# Nanobody variants against a DUF5615 domain-containing protein

The target, a bacterial DUF5615 domain-containing protein: MRILIDMNLSPRWVEFFQKNDIEAIHWMKVGRPNDADKVIFQFASANDYIVFTNDLDFGAILAATQAKSPSVFQLKSQDLLPDAIGEIVVRCLNQYKNYIEEGSLITFDINKIRVRILPLK

The starting nanobody, numbered sequentially rather than by an antibody scheme: EVQLLESGGGEVQPGGSLRLSCAASGFTFSSYNMHWYRQAPGKQREWVSTITPDLITWYAESVKGRFTISRDNAKNTLYLQMSSLRAEDTAVYYCARRHDDRFYSYVWGQGTLVTVKP

Here is the predicted structure of the unmutated complex.
């Protein structure tokens, strides 16, 4: 499982995922801070990364393009730091691993997890 | 059976150059995205570069401007031209291709060691 962390999220997520045996890279190590969401999306699809983001626009891109990948893990939490939500996020990634590997949009809300199979209708 | 065989590693001085090769067999090489990864001692494997069938390329920031990925589809061979090598480039270099059955799972070569002497 390989995770691409969006520019809007802390680079501290890289170390946190690595401690949990999950490969991760932050977009700052790949591209530019102001790259458009489509550039990030194309990279993740071609390189088989799960997009880890708090940006709601990735869902709209998935719907508009009818893409079967990349999988997107979308945070809808007020606290976005690994110290606050990291353990729950890792459990969620492991619980929904099969959906992620088949192509899914996962929306992480502290009260609910929603899984939508790609491509979006 | 899919096979990936890296070669071209060795010892080099800082500022030097090396060309890595990955011979591919058992699949239609020209149809796949191909990747270079590397793993330094005691660290996790990290992405280096990717090339698509349409020759679109990406590079990790740490190697951008120094490394060039290329492919020869007639020879089923992936290349990594490395220049301006630094001590932090010391690692085992792997070529990789995605498995057909699932996203997020790769077939890996055995690796080739690059050592940049201080």
């Amino acid at each position: 499982m390989r995770i691409l962390i969006d520019m809007n999220l802390s680079p501290r997520w890289v170390e946190f995922f690595q401690k949990n045996d999950i490969e991760a890279i932050h977009w700052m190590k790949v591209g530019r801070p102001n790259d458009a969401d489509k550039v990030i999306f194309q990279f993740a699809s071609a390189n088989d990364y799960i997009v880890f983001t708090n940006d709601l626009d990735f869902g709209a891109i998935l719907a508009a393009t009818q893409a079967k990948s990349p999988s997107v893990f979308q945070l809808k939490s007020q606290d976005l730091l690994p110290d606050a939500i990291g353990e729950i996020v890792v459990r969620c990634l492991n619980q929904y691993k099969n959906y992620i590997e088949e192509g899914s949009l996962i929306t992480f809300d502290i009260n609910k997890i929603r899984v939508r199979i790609l491509p979006l209708k | 059976e899919v096979q990936l065989l890296e070669s071209g590693g060795g010892e080099v001085q800082p500022g030097g150059s090396l060309r890595l090769s990955c011979a591919a067999s058992g699949f239609t090489f020209s149809s796949y995205n191909m990747h270079w990864y590397r793993q330094a001692p005691g660290k996790q494997r990290e992405w280096v570069s990717t090339i698509t069938p349409d020759l679109i390329t990406w590079y990790a920031e740490s190697v951008k401007g120094r490394f060039t990925i290329s492919r020869d589809n007639a020879k089923n061979t992936l290349y990594l031209q490395m220049s301006s090598l630094r001590a932090e480039d010391t690692a085992v270099y792997y070529c990789a291709r995605r498995h057909d059955d699932r996203f997020y799972s790769y077939v890996w070569g055995q690796g080739t060691l690059v050592t940049v002497k201080p």

All structures here are predictions, and every effect on binding is computed from them rather than measured.

## 1. Trp58Thr, Arg98Asn and Tyr106Trp

In the starting design, our first template, binder Trp58 lies against target Gln42, Phe43 and Ala46. Binder Arg98 forms a salt bridge with target Asp48, and binder Tyr106 hydrogen-bonds to target Arg2, Asp48 and the Asn47 backbone.

With Trp58Thr, Arg98Asn and Tyr106Trp in place, the nanobody is predicted to bind worse. It cannot be placed reliably on the target, and this variant alone cannot tell us which edit is responsible.

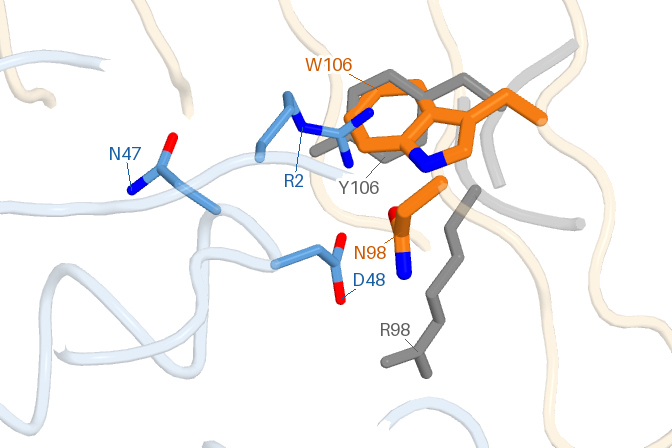
Tyr106Trp and Arg98Asn laid onto the template's pose, with old side chains gray, new ones orange, and target Arg2, Asn47 and Asp48 blue. These views use one predicted model apiece and draw its polar contacts as dashes; a bond that most other predictions lack is treated as absent in the text.

## 2. Arg98His

Binder Arg98, in CDR3, rests against target Asp48 and pairs with its charge. If it becomes histidine, the complex is expected to form less readily than the template's.

No dependable pose emerges. Histidine is shorter and mostly uncharged at neutral pH, so it probably cannot maintain the salt bridge.

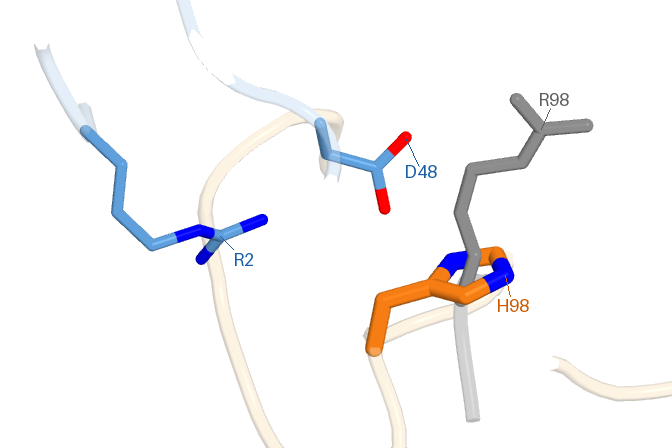
Arg98His beside target Arg2 and Asp48.

## 3. Tyr104His

Binder Tyr104, also in CDR3, nestles among target Asp48, Tyr49, Ile50, Ile100 and Glu101 and hydrogen-bonds to target Ser71. The nanobody carrying Tyr104His underperforms the template in predicted binding.

Its placement is uncertain, but a smaller, more polar ring is likely a poor partner for a site lined partly by isoleucines.

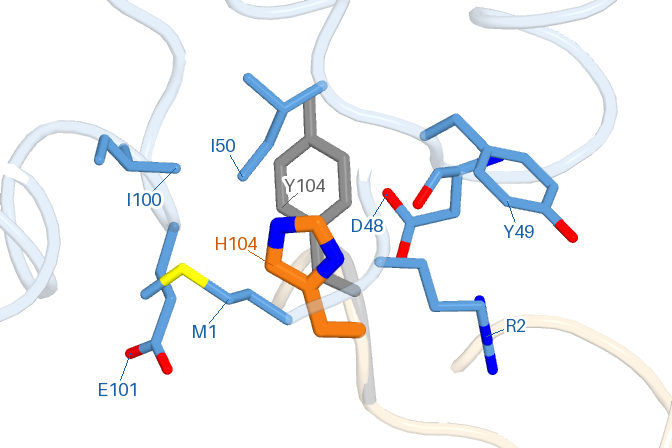
Tyr104His among target residues including Asp48, Tyr49, Ile50 and Ile100.

## 4. Tyr106Ala

Binder Tyr106, in CDR3, leans on target Arg2 and Asp48, hydrogen-bonding to both and to the Asn47 backbone. Modelling suggests that with Tyr106Ala the nanobody loses affinity.

The new contacts cannot be assigned with confidence. A methyl group presumably covers too little of the surface that the ring occupied.

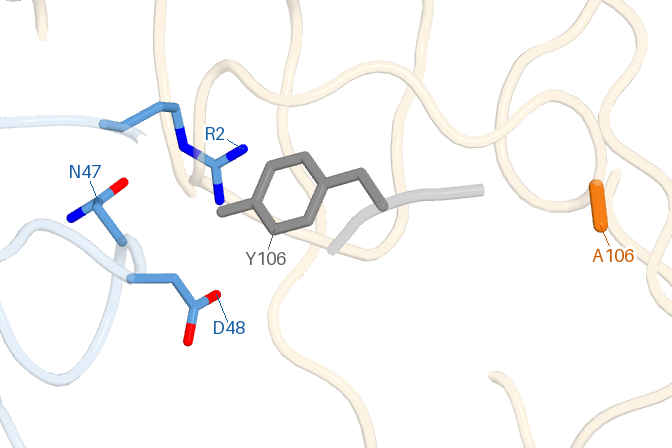
Tyr106Ala laid onto the template's pose, near target Arg2, Asn47 and Asp48.

## 5. Tyr104Ser

Serine replaces the binder ring that sits against target Tyr49, Ile50 and Ile100 and reaches Ser71. With Tyr104Ser, the nanobody ends up with weaker predicted binding than the template.

There is no trustworthy pose to inspect. Serine keeps a hydroxyl but holds it close to the backbone, so it probably supplies neither the reach nor the nonpolar bulk of tyrosine.

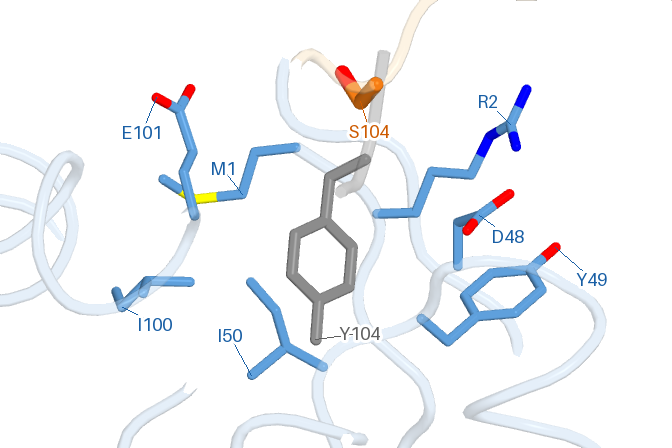
Tyr104Ser with nearby target residues, including Tyr49, Ile50, Ile100 and Glu101.

## 6. Arg102Asp, Tyr104Asp and Tyr106Glu

These edits put carboxylates in place of binder Arg102, which forms a salt bridge with target Glu101, and binder Tyr104 and Tyr106, which both touch target Asp48. In silico, the variant's affinity declines relative to the template.

The complex is poorly defined. Repulsion from target Asp48 and Glu101 is a reasonable guess, as is the loss of ring packing, but the effects cannot be separated.

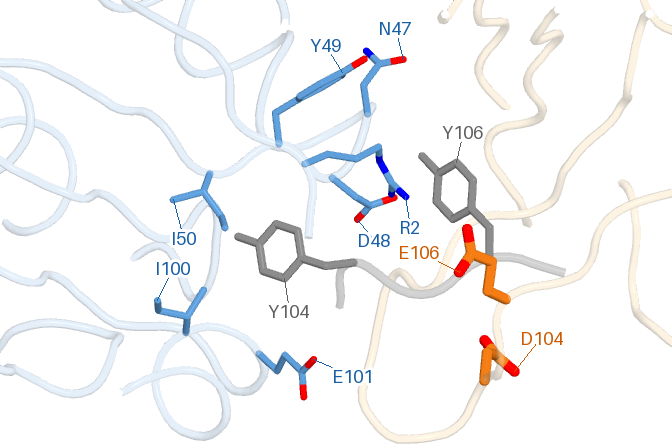
Tyr104Asp and Tyr106Glu laid onto the template's pose, with target residues including Arg2, Asp48 and Glu101.

## 7. Thr50Ile, Phe103Met and Tyr106Phe

Binder Thr50, in CDR2, hydrogen-bonds to target Asn47. In CDR3, Phe103 touches target Ser69 and Glu102, and Tyr106 bonds to target Arg2, Asn47 and Asp48. With Thr50Ile, Phe103Met and Tyr106Phe in place, the nanobody is expected to bind worse than the template.

No clear binding mode results. Removing the hydroxyls at binder positions 50 and 106 may leave polar target groups without partners, though the methionine could also contribute.

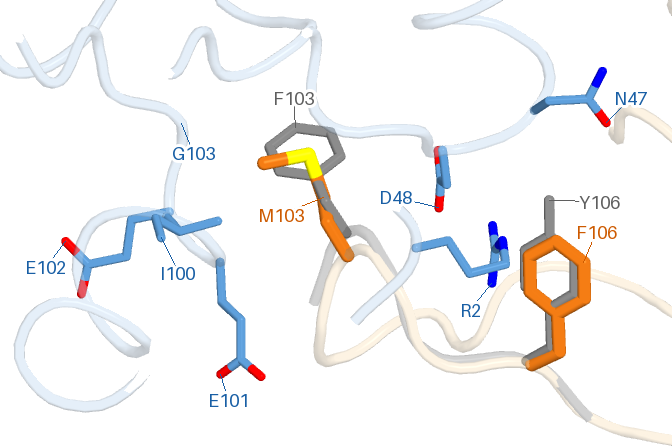
Phe103Met and Tyr106Phe near target residues including Arg2, Asp48, Glu101 and Glu102.

## 8. Trp58Thr

Here the only edit is at binder Trp58, the CDR2 residue covering Gln42, Phe43 and Ala46 on a target helix. If it becomes threonine, the complex is predicted to form less readily.

The pose is unreliable, but a small branched side chain is unlikely to replace the broad face of an indole. This edit could therefore account for at least part of the result in variant 1.

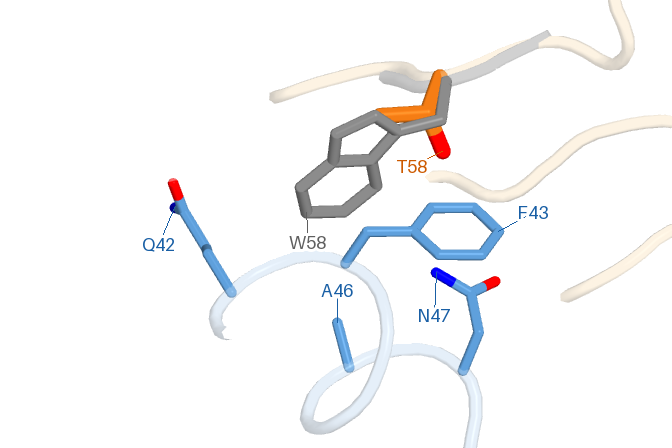
Trp58Thr laid onto the template's pose, facing target Gln42, Phe43, Ala46 and Asn47.

## 9. Tyr104Leu

Leucine now replaces binder Tyr104, whose target neighbours are Asp48, Tyr49, Ile50, Ser71, Ile100 and Glu101. The nanobody carrying Tyr104Leu roughly matches the template in predicted binding.

Leucine still meets target Asp48, Ile50 and Glu101, with no bonds to Ser71. Binder Arg102 loses its salt bridge, and binder Phe103 trades target Ser69 for Glu101. Set beside histidine and serine, this suggests that well-fitted nonpolar bulk matters more here than the hydroxyl. The template keeps tyrosine.

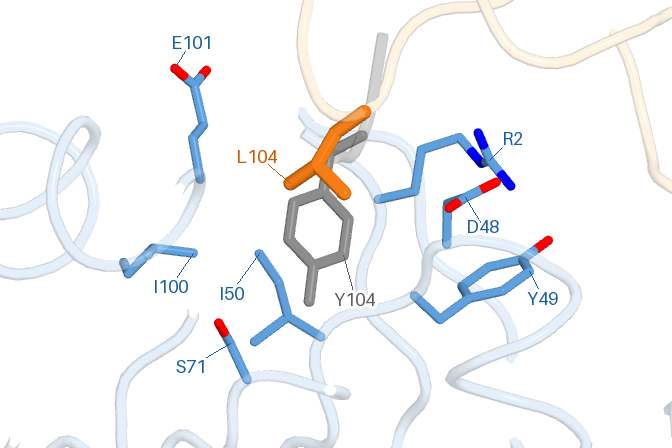
Tyr104Leu among target residues including Asp48, Ile50, Ser71 and Glu101.

## 10. His35Ser

Binder His35, in CDR1, sits against target Asn47. Modelling suggests that His35Ser costs the nanobody affinity.

The variant's position on the target is unresolved. In the template, binder His35, Trp47 and Thr50 gather around that asparagine, and serine may leave a gap in the enclosure.

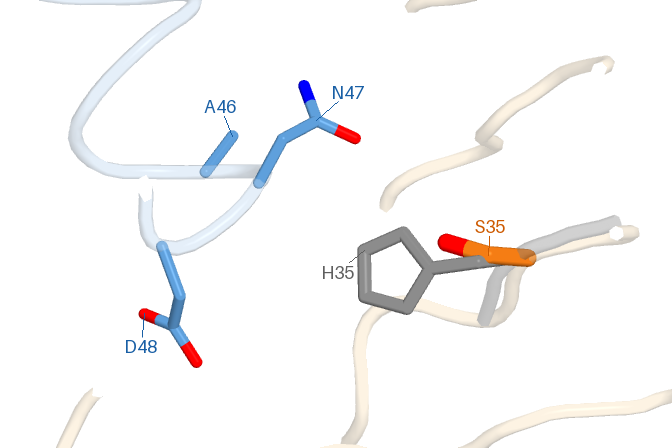
His35Ser beside target Ala46, Asn47 and Asp48.

## 11. Asp100Thr, Tyr104Phe and Tyr106Leu

Binder Asp100 has no consistent target partner, whereas Tyr104 hydrogen-bonds to target Ser71, and Tyr106 to target Arg2, Asn47 and Asp48. With Asp100Thr, Tyr104Phe and Tyr106Leu together, predicted binding ends up worse than the template's.

Both tyrosine hydroxyls disappear and CDR3 loses a charge. Without a credible pose, the decline cannot be pinned on any one edit.

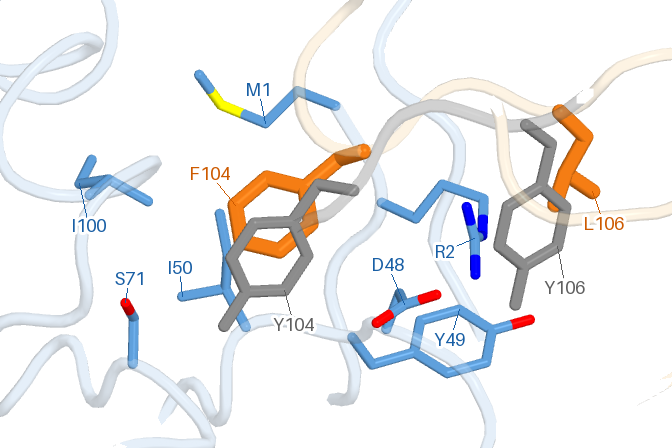
Tyr104Phe and Tyr106Leu with target residues including Arg2, Asp48, Ile50 and Ser71.

## 12. Phe103Arg

Arginine replaces binder Phe103, the CDR3 ring lying against target Ser69 and Glu102. In silico, the variant's affinity improves greatly over the template.

Binder Arg103 hydrogen-bonds to the backbone of target Lys68, while its own backbone bonds to target Glu101. In the binder framework, Tyr37 gains hydrogen bonds to target Arg2 and Tyr49, and Trp47 reaches target Ile25. Binder Trp58 loses target Gln42, and binder Tyr106 loses its bond to target Arg2.

A long, positive hydrogen-bond donor probably suits this polar, glutamate-bearing edge better than a phenyl ring, and the distant changes suggest that the whole nanobody settles differently. This variant becomes the template.

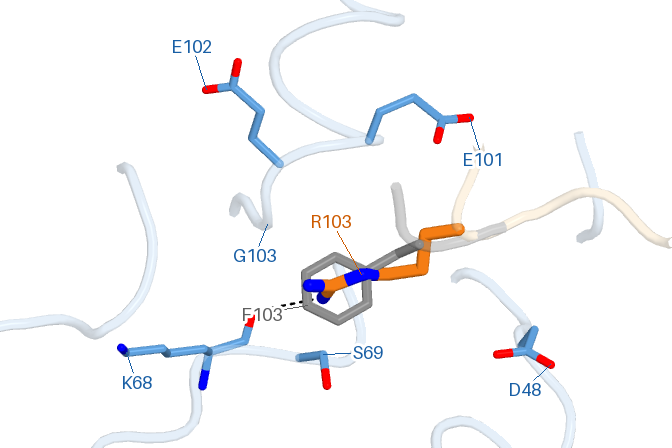
Phe103Arg near target residues including Lys68, Ser69, Glu101 and Glu102.

## 13. Tyr104Ile

In the new template, binder Tyr104 still fills the site around target Tyr49, Ile50 and Ile100 and bonds to Ser71. If it becomes isoleucine, the complex is expected to form less readily.

Isoleucine only grazes target Arg2, Asp48 and Glu101. Hydrogen bonds from binder Tyr37 to target Tyr49 and from binder Arg103 to target Lys68 vanish, although some packing is gained elsewhere. Since leucine is tolerated, albeit in the earlier template, shape seems to matter: branching next to the backbone may keep isoleucine from entering the site.

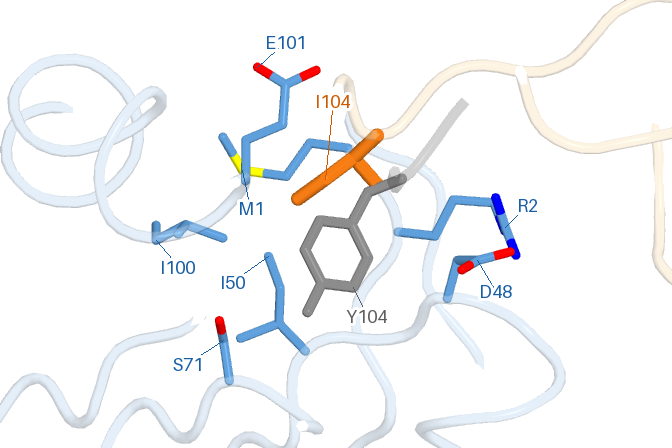
Tyr104Ile with target residues including Arg2, Asp48, Ile50 and Glu101.

## 14. Arg102Gly, Tyr104Glu and Tyr106Arg

Binder Arg102 now just brushes target Glu101, while Tyr104 sits against target Ile50 and its neighbours, and Tyr106 against target Arg2 and Asp48. With Arg102Gly, Tyr104Glu and Tyr106Arg in place, the nanobody is predicted to bind far worse.

No convincing pose remains. Glutamate brings charge into a partly nonpolar site, arginine may repel target Arg2, and glycine may loosen the loop. Any of these could contribute.

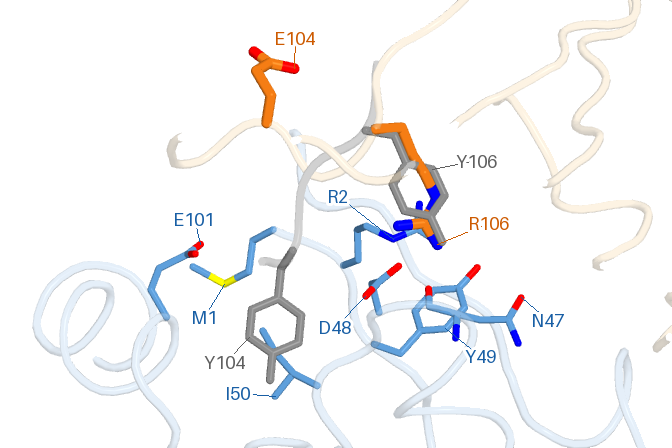
Tyr104Glu and Tyr106Arg laid onto the template's pose, with target residues including Arg2, Asp48 and Ile50.

## 15. Tyr106Leu

Binder Tyr106 currently lies against target Arg2 and Asp48, with hydrogen bonds to Asp48 and the Asn47 backbone. The nanobody carrying Tyr106Leu outperforms the template in predicted binding.

Leucine keeps only the contact with target Arg2, while binder Tyr37 gains a hydrogen bond to target Glu23. These contacts do not fully explain the gain, but they suggest that a sizeable nonpolar group can suffice here. The same edit appears in variant 11, with other edits and before Arg103, so that result is a poor guide to this one. Leu106 joins Arg103 in the template.

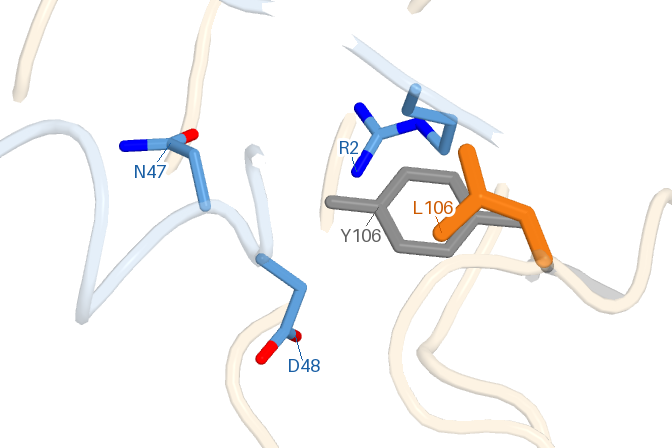
Tyr106Leu beside target Arg2, Asn47 and Asp48.

## 16. Asp54Ser, Ile56Thr and His99Asn

Binder Asp54 and Ile56 in CDR2, and His99 in CDR3, make no persistent contact with the target. Modelling suggests that with Asp54Ser, Ile56Thr and His99Asn the nanobody retains about the same affinity.

The replacements find no steady partners either. Binder His35 gains a hydrogen bond to target Asn47, binder Arg98 loses packing against target Asp48, and binder Arg103 swaps its backbone bond to target Glu101 for packing. These shifts apparently balance, and the edits are not carried forward.

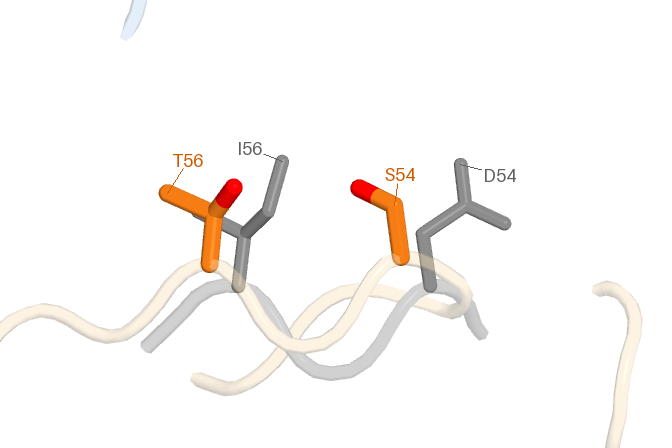
Asp54Ser and Ile56Thr, with no target residue close enough to draw.

## 17. Asn33Phe

Binder Asn33, in CDR1, hydrogen-bonds to the backbone of target Ala46. With Asn33Phe, the nanobody ends up with far weaker predicted binding than the template.

The geometry of the complex becomes uncertain. A phenyl ring cannot make that bond, and it probably crowds the end of the target helix as well.

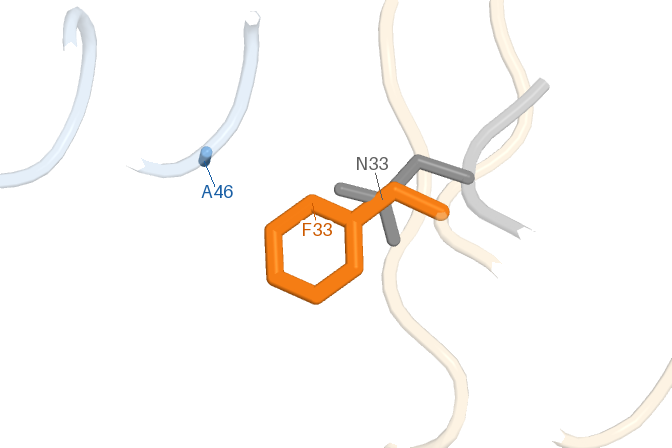
Asn33Phe next to target Ala46.

## 18. Pro53Ser, Ser105Glu and Leu106Tyr

Binder Pro53, in CDR2, has no regular target contact. In CDR3, Ser105 skims target Met1 and Arg2, and Leu106 rests against target Arg2. In silico, the variant with Pro53Ser, Ser105Glu and Leu106Tyr improves on the template's affinity.

The restored tyrosine again bonds to target Asp48 and the Asn47 backbone. Binder Glu105 lightly touches target Met1, Arg2 and Lys97, and binder Arg102 no longer sits near the like charge of that lysine. Binder Trp58 exchanges target Ala46 for Val39, and binder Tyr37 releases target Glu23.

Better charge matching may help, but no edit is isolated, and variant 15 warns against simply crediting tyrosine. All three edits enter the template.

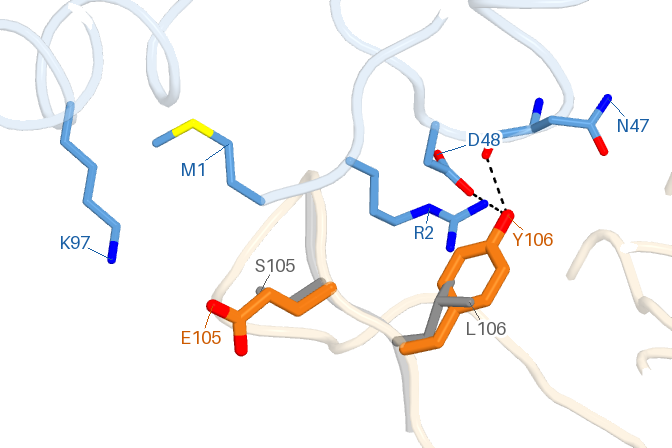
Leu106Tyr and Ser105Glu with target Met1, Arg2, Asn47, Asp48 and Lys97.

## 19. Tyr106Gln

Binder Tyr106 once more contacts target Arg2, Asn47 and Asp48. With Tyr106Gln in place, the nanobody is expected to bind far worse than the template.

Its pose cannot be trusted, and the edit is dropped. Glutamine can hydrogen-bond yet fares poorly, as does alanine, whereas leucine alone does well. Although the templates differ, the simplest inference is that this position needs substantial nonpolar surface.

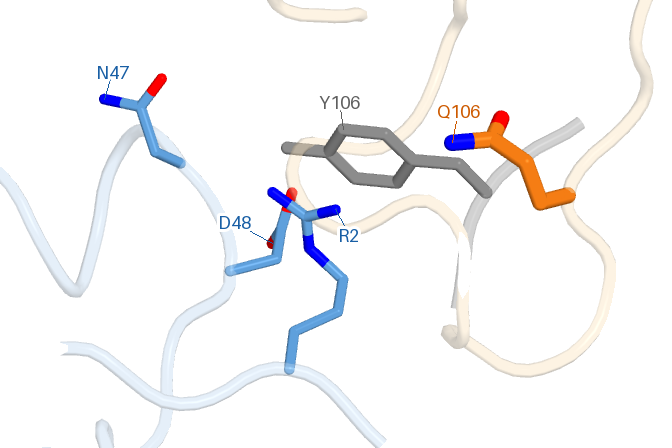
Tyr106Gln laid onto the template's pose, beside target Arg2, Asn47 and Asp48.

## What the target wants from a binder

The best design overall is variant 18: EVQLLESGGGEVQPGGSLRLSCAASGFTFSSYNMHWYRQAPGKQREWVSTITSDLITWYAESVKGRFTISRDNAKNTLYLQMSSLRAEDTAVYYCARRHDDRRYEYVWGQGTLVTVKP

It differs from the start by Pro53Ser, Phe103Arg and Ser105Glu. Its predicted binding is far better, and its interface is modelled with confidence.

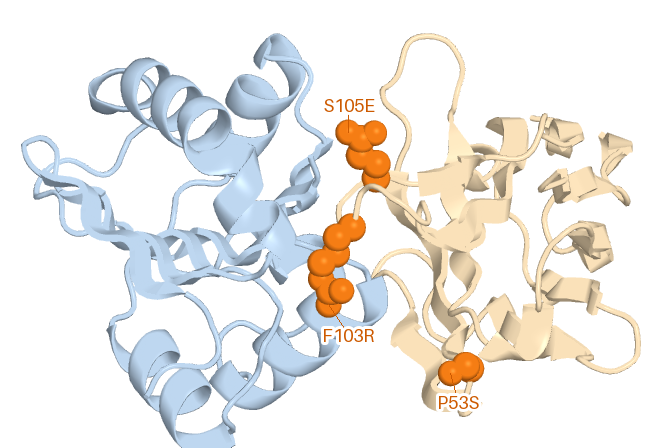
The whole final complex, with the target pale blue, the binder pale orange, and side chains that differ from the start as orange spheres.

The predictions favor a binder that closely surrounds target Ala46, Asn47 and Asp48. That means a compact hydrogen-bonding residue such as Asn33 for the Ala46 backbone, binder His35, Trp47 and Thr50 around Asn47, and the long, positive Arg98 opposite Asp48. They also favor the broad ring of binder Trp58 against the helix bearing target Phe43. The framework takes part too, with Tyr37 bonding to target Arg2 and Tyr49, and Glu61 and Lys64 to the target backbone at Lys29 and Val30, although no variant tests these positions.

In CDR3, the largest predicted gain from a single edit comes from arginine at 103, beside target Ser69 and Glu101. Positions 104 and 106 appear to need bulky, largely nonpolar side chains, with tyrosine or leucine serving depending on the template. Binder Ser53 and Glu105 are supported only as part of a combination, while positions 54, 56 and 99 tolerate the polar replacements tried.

The predictions argue against shortening binder residues 35, 58 or 98, or putting a bulky ring at 33. They also disfavor histidine, serine or isoleucine at 104, alanine or glutamine at 106, and combinations that place charges at both 104 and 106.